# Editing a minibinder against an archaeal diphthine--ammonia ligase

A phenylalanine on one of the target's helices was the landmark of this site, with several hydrophobic side chains of the starting binder gathered around it. The target was diphthine--ammonia ligase from Archaea, and the binder was a 67-residue protein with two helices joined by an acidic loop. All structures and binding effects described here came from computer models and their evaluation, and none was measured.

Target sequence: MAGLKDATKITKLRLGVLFSGGKDSTFATYIATVFGWDVACLITLKSENPESFMFHTPNIDLTSYQAEAMGLPLLVEKTSGKKEDELGDLFLALQKAKEQYNINGIIVGALASDYQHERVNRVCEELQLKTFAPLWHKDQAMLLKEMIDLGMEISISSVAADGLGEKWLGRKLDSAAYNELMQLHYRIGLHPAGEGGEYESLVLYCPFLFKKRLDIQKAEKIMENQYVGTYLIQKVALDAV

Starting binder: SEERKKWIEEQMKKFLKIYRRIFPKLIEIYLDDDDDDDFGEYAKEFEKNSEEAEKKFKERLKEYLEN

In silico complex, binder last:
Amino acid sequence: MAGLKDATKITKLRLGVLFSGGKDSTFATYIATVFGWDVACLITLKSENPESFMFHTPNIDLTSYQAEAMGLPLLVEKTSGKKEDELGDLFLALQKAKEQYNINGIIVGALASDYQHERVNRVCEELQLKTFAPLWHKDQAMLLKEMIDLGMEISISSVAADGLGEKWLGRKLDSAAYNELMQLHYRIGLHPAGEGGEYESLVLYCPFLFKKRLDIQKAEKIMENQYVGTYLIQKVALDAV
Amino acid sequence: SEERKKWIEEQMKKFLKIYRRIFPKLIEIYLDDDDDDDFGEYAKEFEKNSEEAEKKFKERLKEYLEN
């Protein structure tokens, strides 16, 4: 096995998480901890452009509460959100994380496309960071069921699809919600885990990862039209579990 | 407290069930990885030592739940 002797120079995986606060990046982090890998920091790219391909997440500012709930350092970097700038912004963010936290790899959740995964992989190769993307090319509906069965507390933070109206904003993804998403999938082709961009999520609690729970104390549902809306969270507290 | 101990035992059972379902699938995936020897080497080590890997996971899980 070539490189085994050289691999002892990396005696321990030390990972940063490309963290959106959603279910996918959180579950990817859980899986890495199951492998026994050390998670050293969370890395959030905050876009000022709501149309960013890679980094648009409503309520991205809540990642600081999630980082505190997990007891992990958080590195927040701004991005213009323009497609041509995002790769360079990612590079700078990951470079800072590597320098500050001595990471040798990056955990990545589900991204919208193969193209975006290739872009992240390129940056990681340039920075000599290994990429761990355990949700990539997996059955997304089955992964969502695993997240629910694990006891992840997942709230829908935005919707953008036929069949998903205002009632879905702020709704927790429990078994009943899962079954409704599967029925929508069967009837109209909706992607139940939101992998087509049908919804975004915010994790309020994850067993094993979160030492505290996010308690949403004030929020507003803002609909742009019948099918597009945001659960704008205005006040959050951290509760003991 | 006794309520705390019961809660810990319940969480241990829950997480071990999930671990036992997920871990073999993840190992299989990374054994197929053509490109990255580092993760492939970790998968091979975990496959060879699956009993030891579970023991270490139990220790980490107990420490997490007690703190």

The landmark was target F35, contacted by binder F23, L26, I27, Y30 and F46. The binder's first helix also lay against target E146 and L150, while its second reached target L13, W37 and F208. Each mutant was compared with the template, meaning the best design up to that point.

## A43->L

Binder A43, in the second helix, had no steady contact with the target. With leucine there, predicted affinity fell sharply. The mutant had no reliable bound arrangement, so contacts could not explain the loss. One possibility is that the larger side chain crowded its neighbours.

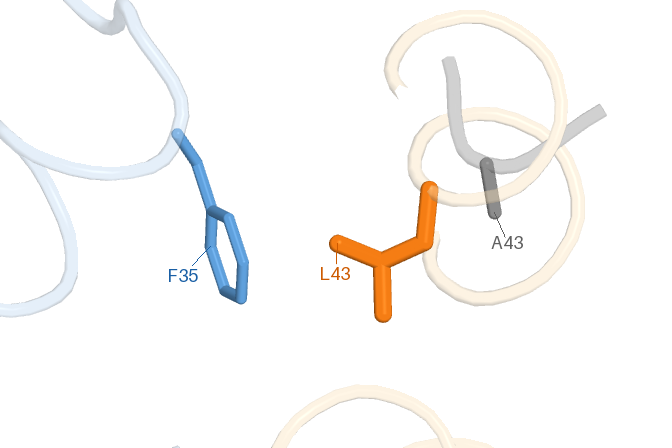
A43->L is shown near target F35, with the old side chain in gray, the new one in orange and target residues in blue. In every panel, a dashed line is a polar contact in that particular model; the text goes by what most predictions agree on, which may be fewer bonds.

## Y42->L

Binder Y42, also in the second helix, rested against target L13 and W37. Replacing it with leucine was predicted to be deleterious, and the binder could no longer be placed with confidence. Leucine is hydrophobic too, but it probably lacked the reach and flat face that the ring offered this patch.

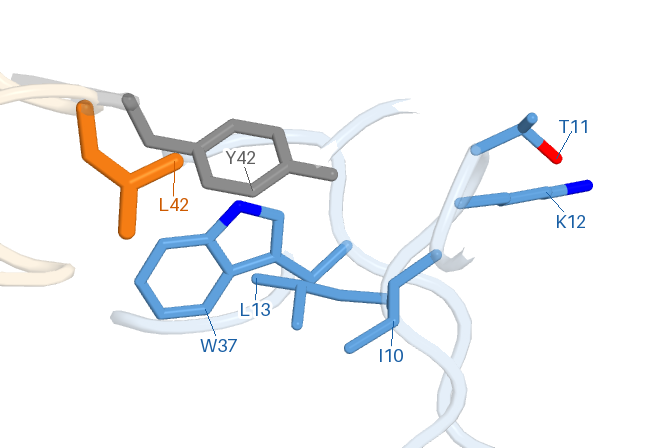
Y42->L is overlaid on the template's pose beside target I10, T11, K12, L13 and W37.

## F15->W

From the first helix, binder F15 packed against target L150, P207 and F208. The tryptophan mutant came out behind in the prediction. Its position on the target was uncertain, though a plausible reading is that the larger indole fitted poorly where a phenyl ring had sat.

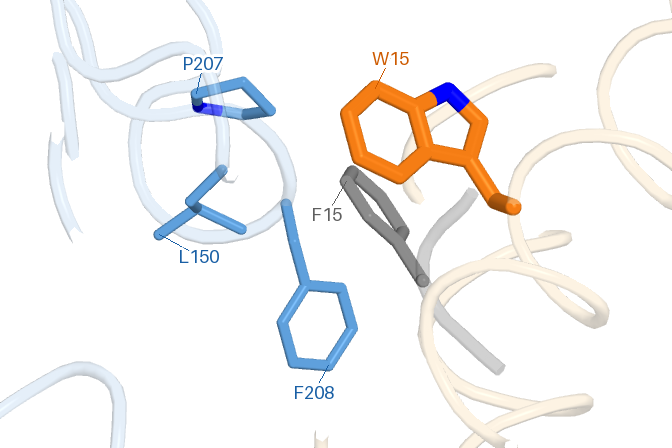
F15->W is shown with target L150, P207 and F208.

## E45->D

Binder E45 lay in the second helix without a consistent partner on the target. Shortening it to aspartate improved the modelled interface, and this mutant became the template.

D45 packed against target I10, while binder R60 lost its hydrogen bond to the backbone of target T33. Since the charge was unchanged, the shorter side chain may simply have settled better beside the target's N-terminal segment. These small changes in contact only partly explained the gain.

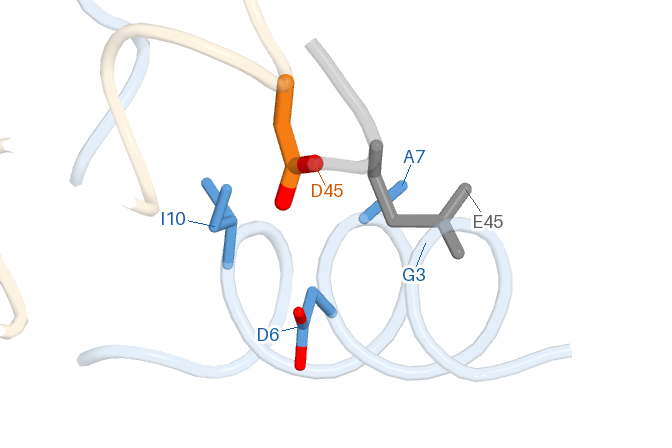
E45->D is shown with target G3, D6, A7 and I10.

## Y42->E

In the new template, binder Y42 contacted target I10, W37 and F132. Glutamate at this position was expected to reduce affinity greatly, and no dependable pose emerged. The edit removed the ring and brought a charge to nonpolar surface, where shedding water is costly. Together with the leucine mutant, it suggested that this position needed aromatic bulk.

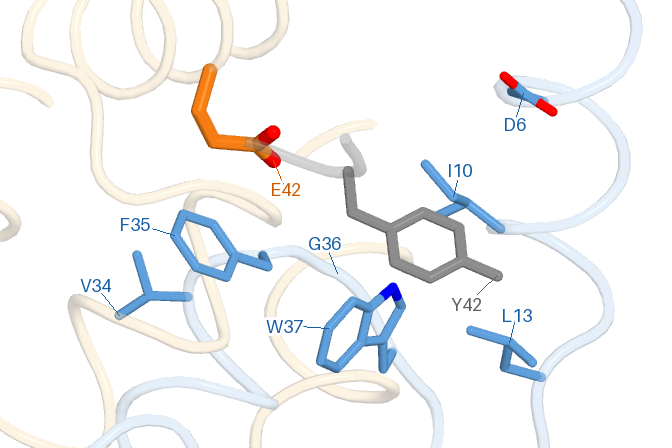
Y42->E is overlaid on the template's pose near target D6, I10, L13, V34, F35, G36 and W37.

## F46->G

Binder F46 leaned on the landmark, target F35. When it became glycine, the modelled interface deteriorated severely and the binding arrangement became uncertain. Glycine has no side chain to pack and also tends to destabilize helices, so either effect could have contributed.

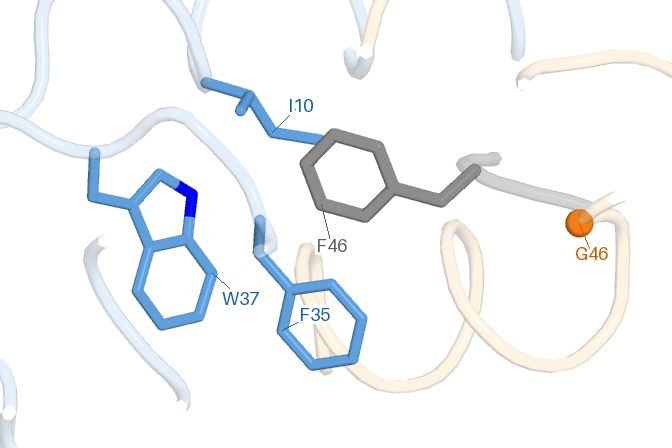
F46->G is overlaid on the template's pose beside target I10, F35 and W37.

## F57->M

Further along the second helix, binder F57 packed against target F208. The methionine mutant finished far behind in the prediction, without a trustworthy pose. A flexible, unbranched side chain was probably a poor substitute for a rigid ring against an aromatic partner.

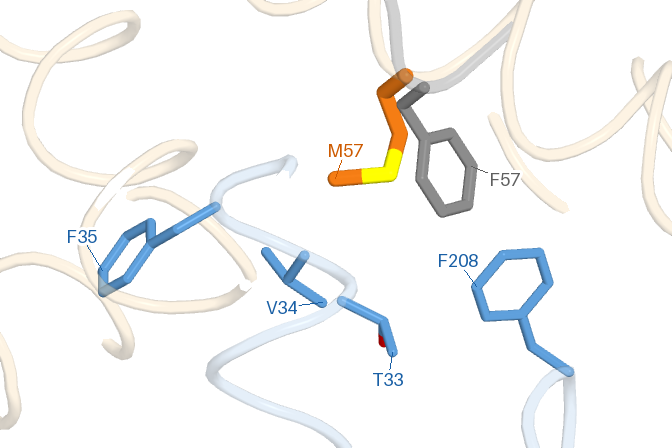
F57->M is overlaid on the template's pose with target T33, V34, F35 and F208.

## D38->N

Binder D38, in the connecting loop, lay against target K130 and formed a salt bridge with it. Changing it to asparagine raised predicted affinity, and the edit joined D45 in the template.

N38 made a hydrogen bond to the backbone of target T131, and the binder shifted. Binder I22 gained contact with target Y30, and binder L26 with target V34, while binder F39 lost contact with target W37 and P134. An amide can donate hydrogen bonds, which a carboxylate cannot, and this may have suited the edge of the target's strand. Removing a charge from a very acidic loop could also have helped.

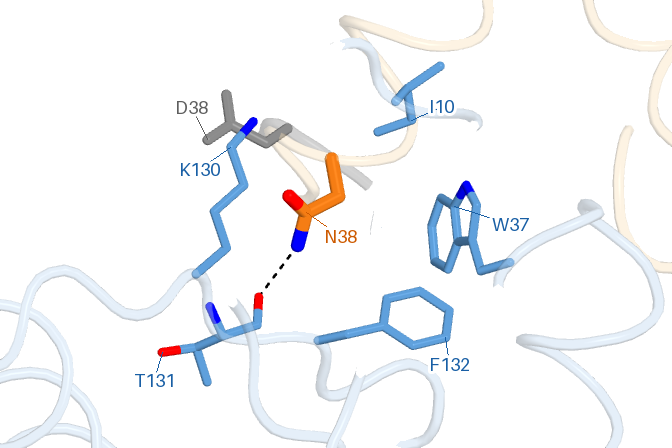
D38->N is shown with target I10, W37, K130, T131 and F132.

## R60->K

In this template, binder R60 hydrogen-bonded to the backbone of target W37, formed a salt bridge with target D38 and packed against target F208. Lysine was predicted to be strongly deleterious, leaving no well-defined complex. Because the positive charge was retained, the likely loss was arginine's flat guanidinium group, which reaches further and can donate hydrogen bonds in several directions.

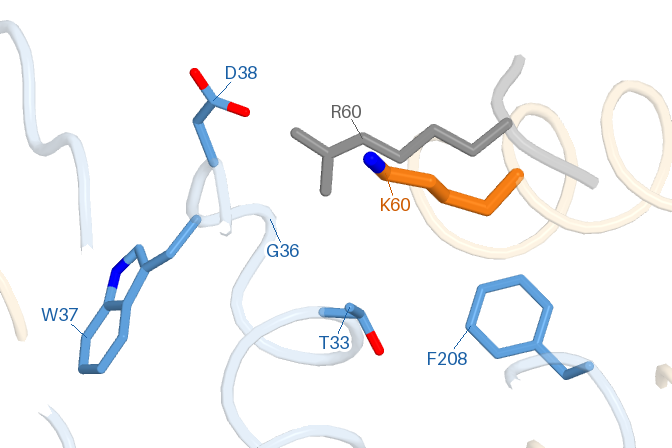
R60->K is shown with target T33, G36, W37, D38 and F208.

## I29->D

Binder I29, near the end of the first helix, packed against target K138 and M142. With aspartate in its place, predicted affinity rose substantially. The edit was carried forward with N38 and D45.

D29 formed a salt bridge with target K138, and the pose moved again. Binder K14 gained a hydrogen bond to the backbone of target L150, binder F15 packed against that same leucine, and binder I18 reached target D149. In exchange, binder F15 left target F208, binder I22 left target Y30, and binder Y19 lost a hydrogen bond to the backbone of target V34. Giving the lysine an oppositely charged partner was the likeliest benefit, although the repositioned helix may have contributed.

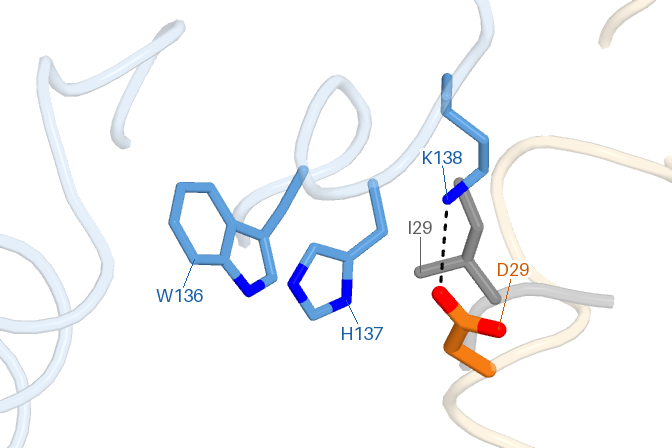
I29->D is shown near target W136, H137 and K138, with the old binder overlaid on the new pose.

## I18->V

Binder I18 now sat against target D149 and L150. Trimming it to valine was expected to reduce affinity markedly, and the mutant could not be positioned reliably. Valine is only one carbon smaller, but that carbon may have been needed to span the gap to the target's helix.

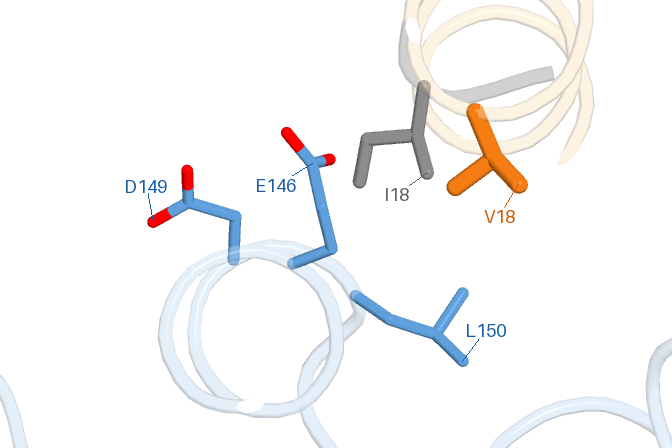
I18->V is shown with target E146, D149 and L150.

## K14->I

Binder K14 donated a hydrogen bond to the backbone of target L150. With isoleucine there, the modelled interface deteriorated greatly. I14 did pack against target D149 and L150, but the binder adopted a different pose. Isoleucine's side chain cannot form hydrogen bonds, so the lysine's polar tip had probably helped to fix the first helix in place.

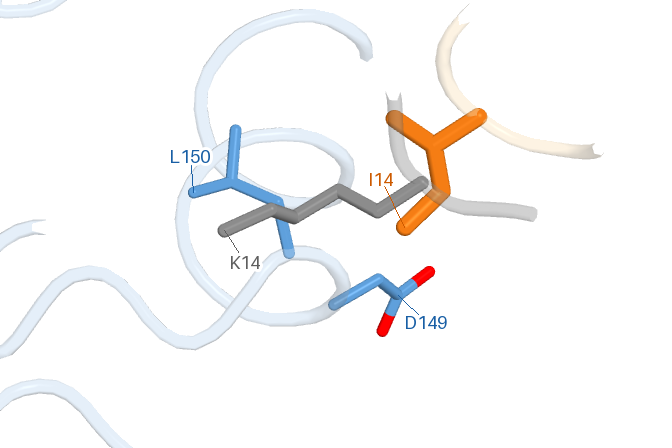
K14->I is shown beside target D149 and L150, with the old binder overlaid on the new pose.

## A43->L with D29, N38 and D45

Binder A43 still had no stable target contact in the updated template. Leucine again came out far behind in the prediction, with no credible pose. The same result in both backgrounds supported the inference that this position had little spare room.

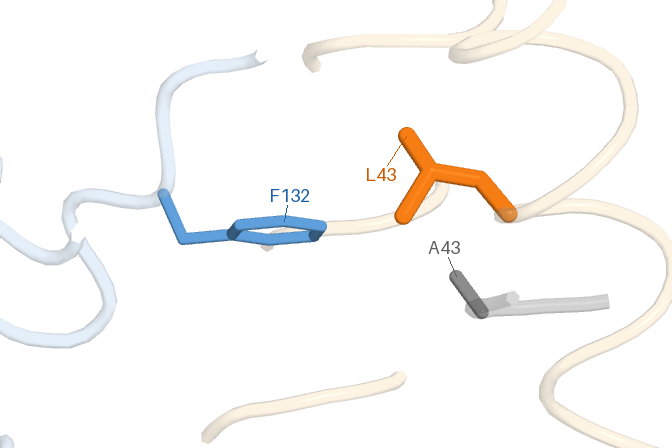
A43->L is shown near target F132.

## N38->Q

In the current template, binder N38 only grazed target K130 and T131. Lengthening it to glutamine caused a steep fall in predicted affinity.

Q38 brushed target T11, L13, N104 and K130. Binder R21 gained a salt bridge with target D149, and binder Y42 exchanged contact with target K130 for W37. Meanwhile, binder K14 lost its hydrogen bond to target L150, and binder L26 lost contact with target P134. The extra methylene may have disturbed the loop and, through it, both helices. Across aspartate, asparagine and glutamine, the predictions preferred a side chain that was both short and neutral.

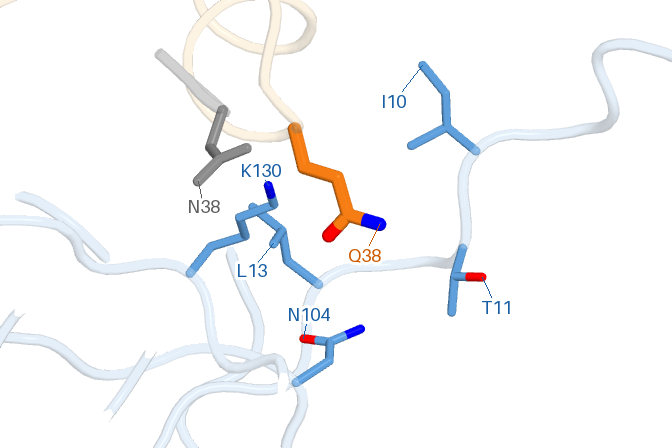
N38->Q is shown with target I10, T11, L13, N104 and K130, with the old binder overlaid on the new pose.

## F46->G with D29, N38 and D45

Binder F46 had kept its contact with target F35 through the shifts in pose. Glycine was once more predicted to be highly deleterious, and the placement of the binder was unresolved. The gains elsewhere apparently could not offset the missing ring or a less stable helix.

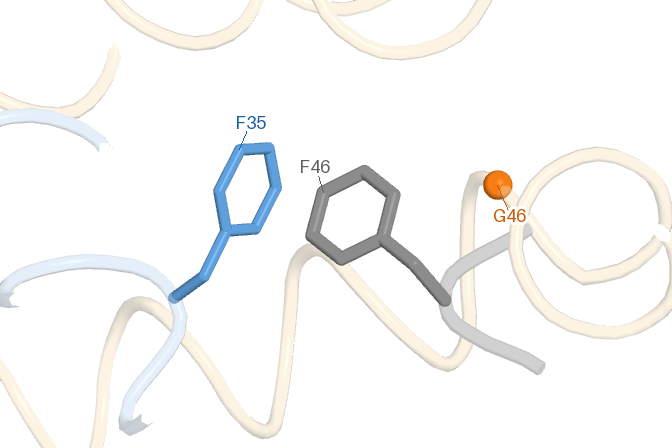
F46->G is overlaid on the template's pose beside target F35.

## Y19->L

Binder Y19, in the first helix, packed against target V34. Predicted affinity dropped heavily with leucine, and no convincing complex was obtained. As at binder position 42, a shorter aliphatic side chain may have failed to cover the surface that tyrosine reached.

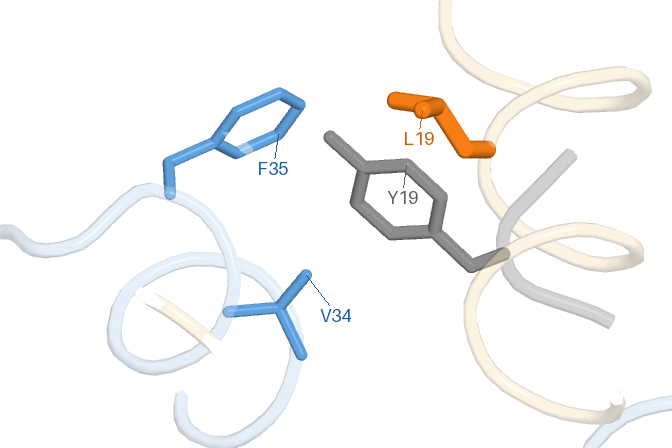
Y19->L is shown with target V34 and F35.

## The resulting design

The best design carried I29->D/D38->N/E45->D. It came out far ahead of the starting binder in the prediction, and its interface was modelled with confidence.

Final binder: SEERKKWIEEQMKKFLKIYRRIFPKLIEDYLDDDDDDNFGEYAKDFEKNSEEAEKKFKERLKEYLEN

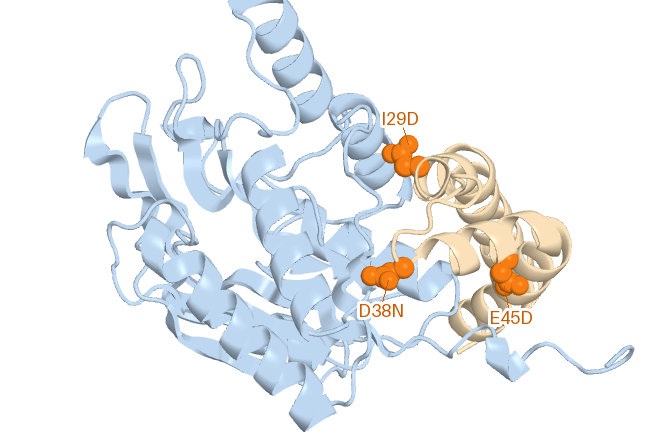
The whole final complex is shown with the target in pale blue, the binder in pale orange and the side chains that differ from the start as orange spheres.

## What this target wants from a binder

The predictions favored aromatic side chains over the target's hydrophobic patches. Binder Y19, F46 and F57 covered target V34, F35 and F208, binder Y42 lay against target I10 and L13, and binder F15 met target L150 and P207. Beside it, binder I18 supplied aliphatic packing on target L150. Binder F23, Y30, F39 and Y64 also made extensive contacts, but they were never edited, so their requirements remained untested.

Around these patches, the models preferred specific polar groups: an aspartate at binder position 29 to pair with target K138, a lysine at 14 to reach the backbone of target L150, and an arginine at 60 to bond to the backbone near target V34. They also favored a short, neutral amide at binder position 38 and the shorter acid at 45.

The predictions argued against replacing the tested rings with leucine, methionine, glutamate or glycine, enlarging binder F15 or A43, and shortening binder I18. Even the conservative edits R60->K and N38->Q were expected to cost much affinity, so side-chain length and shape deserved as much attention as charge.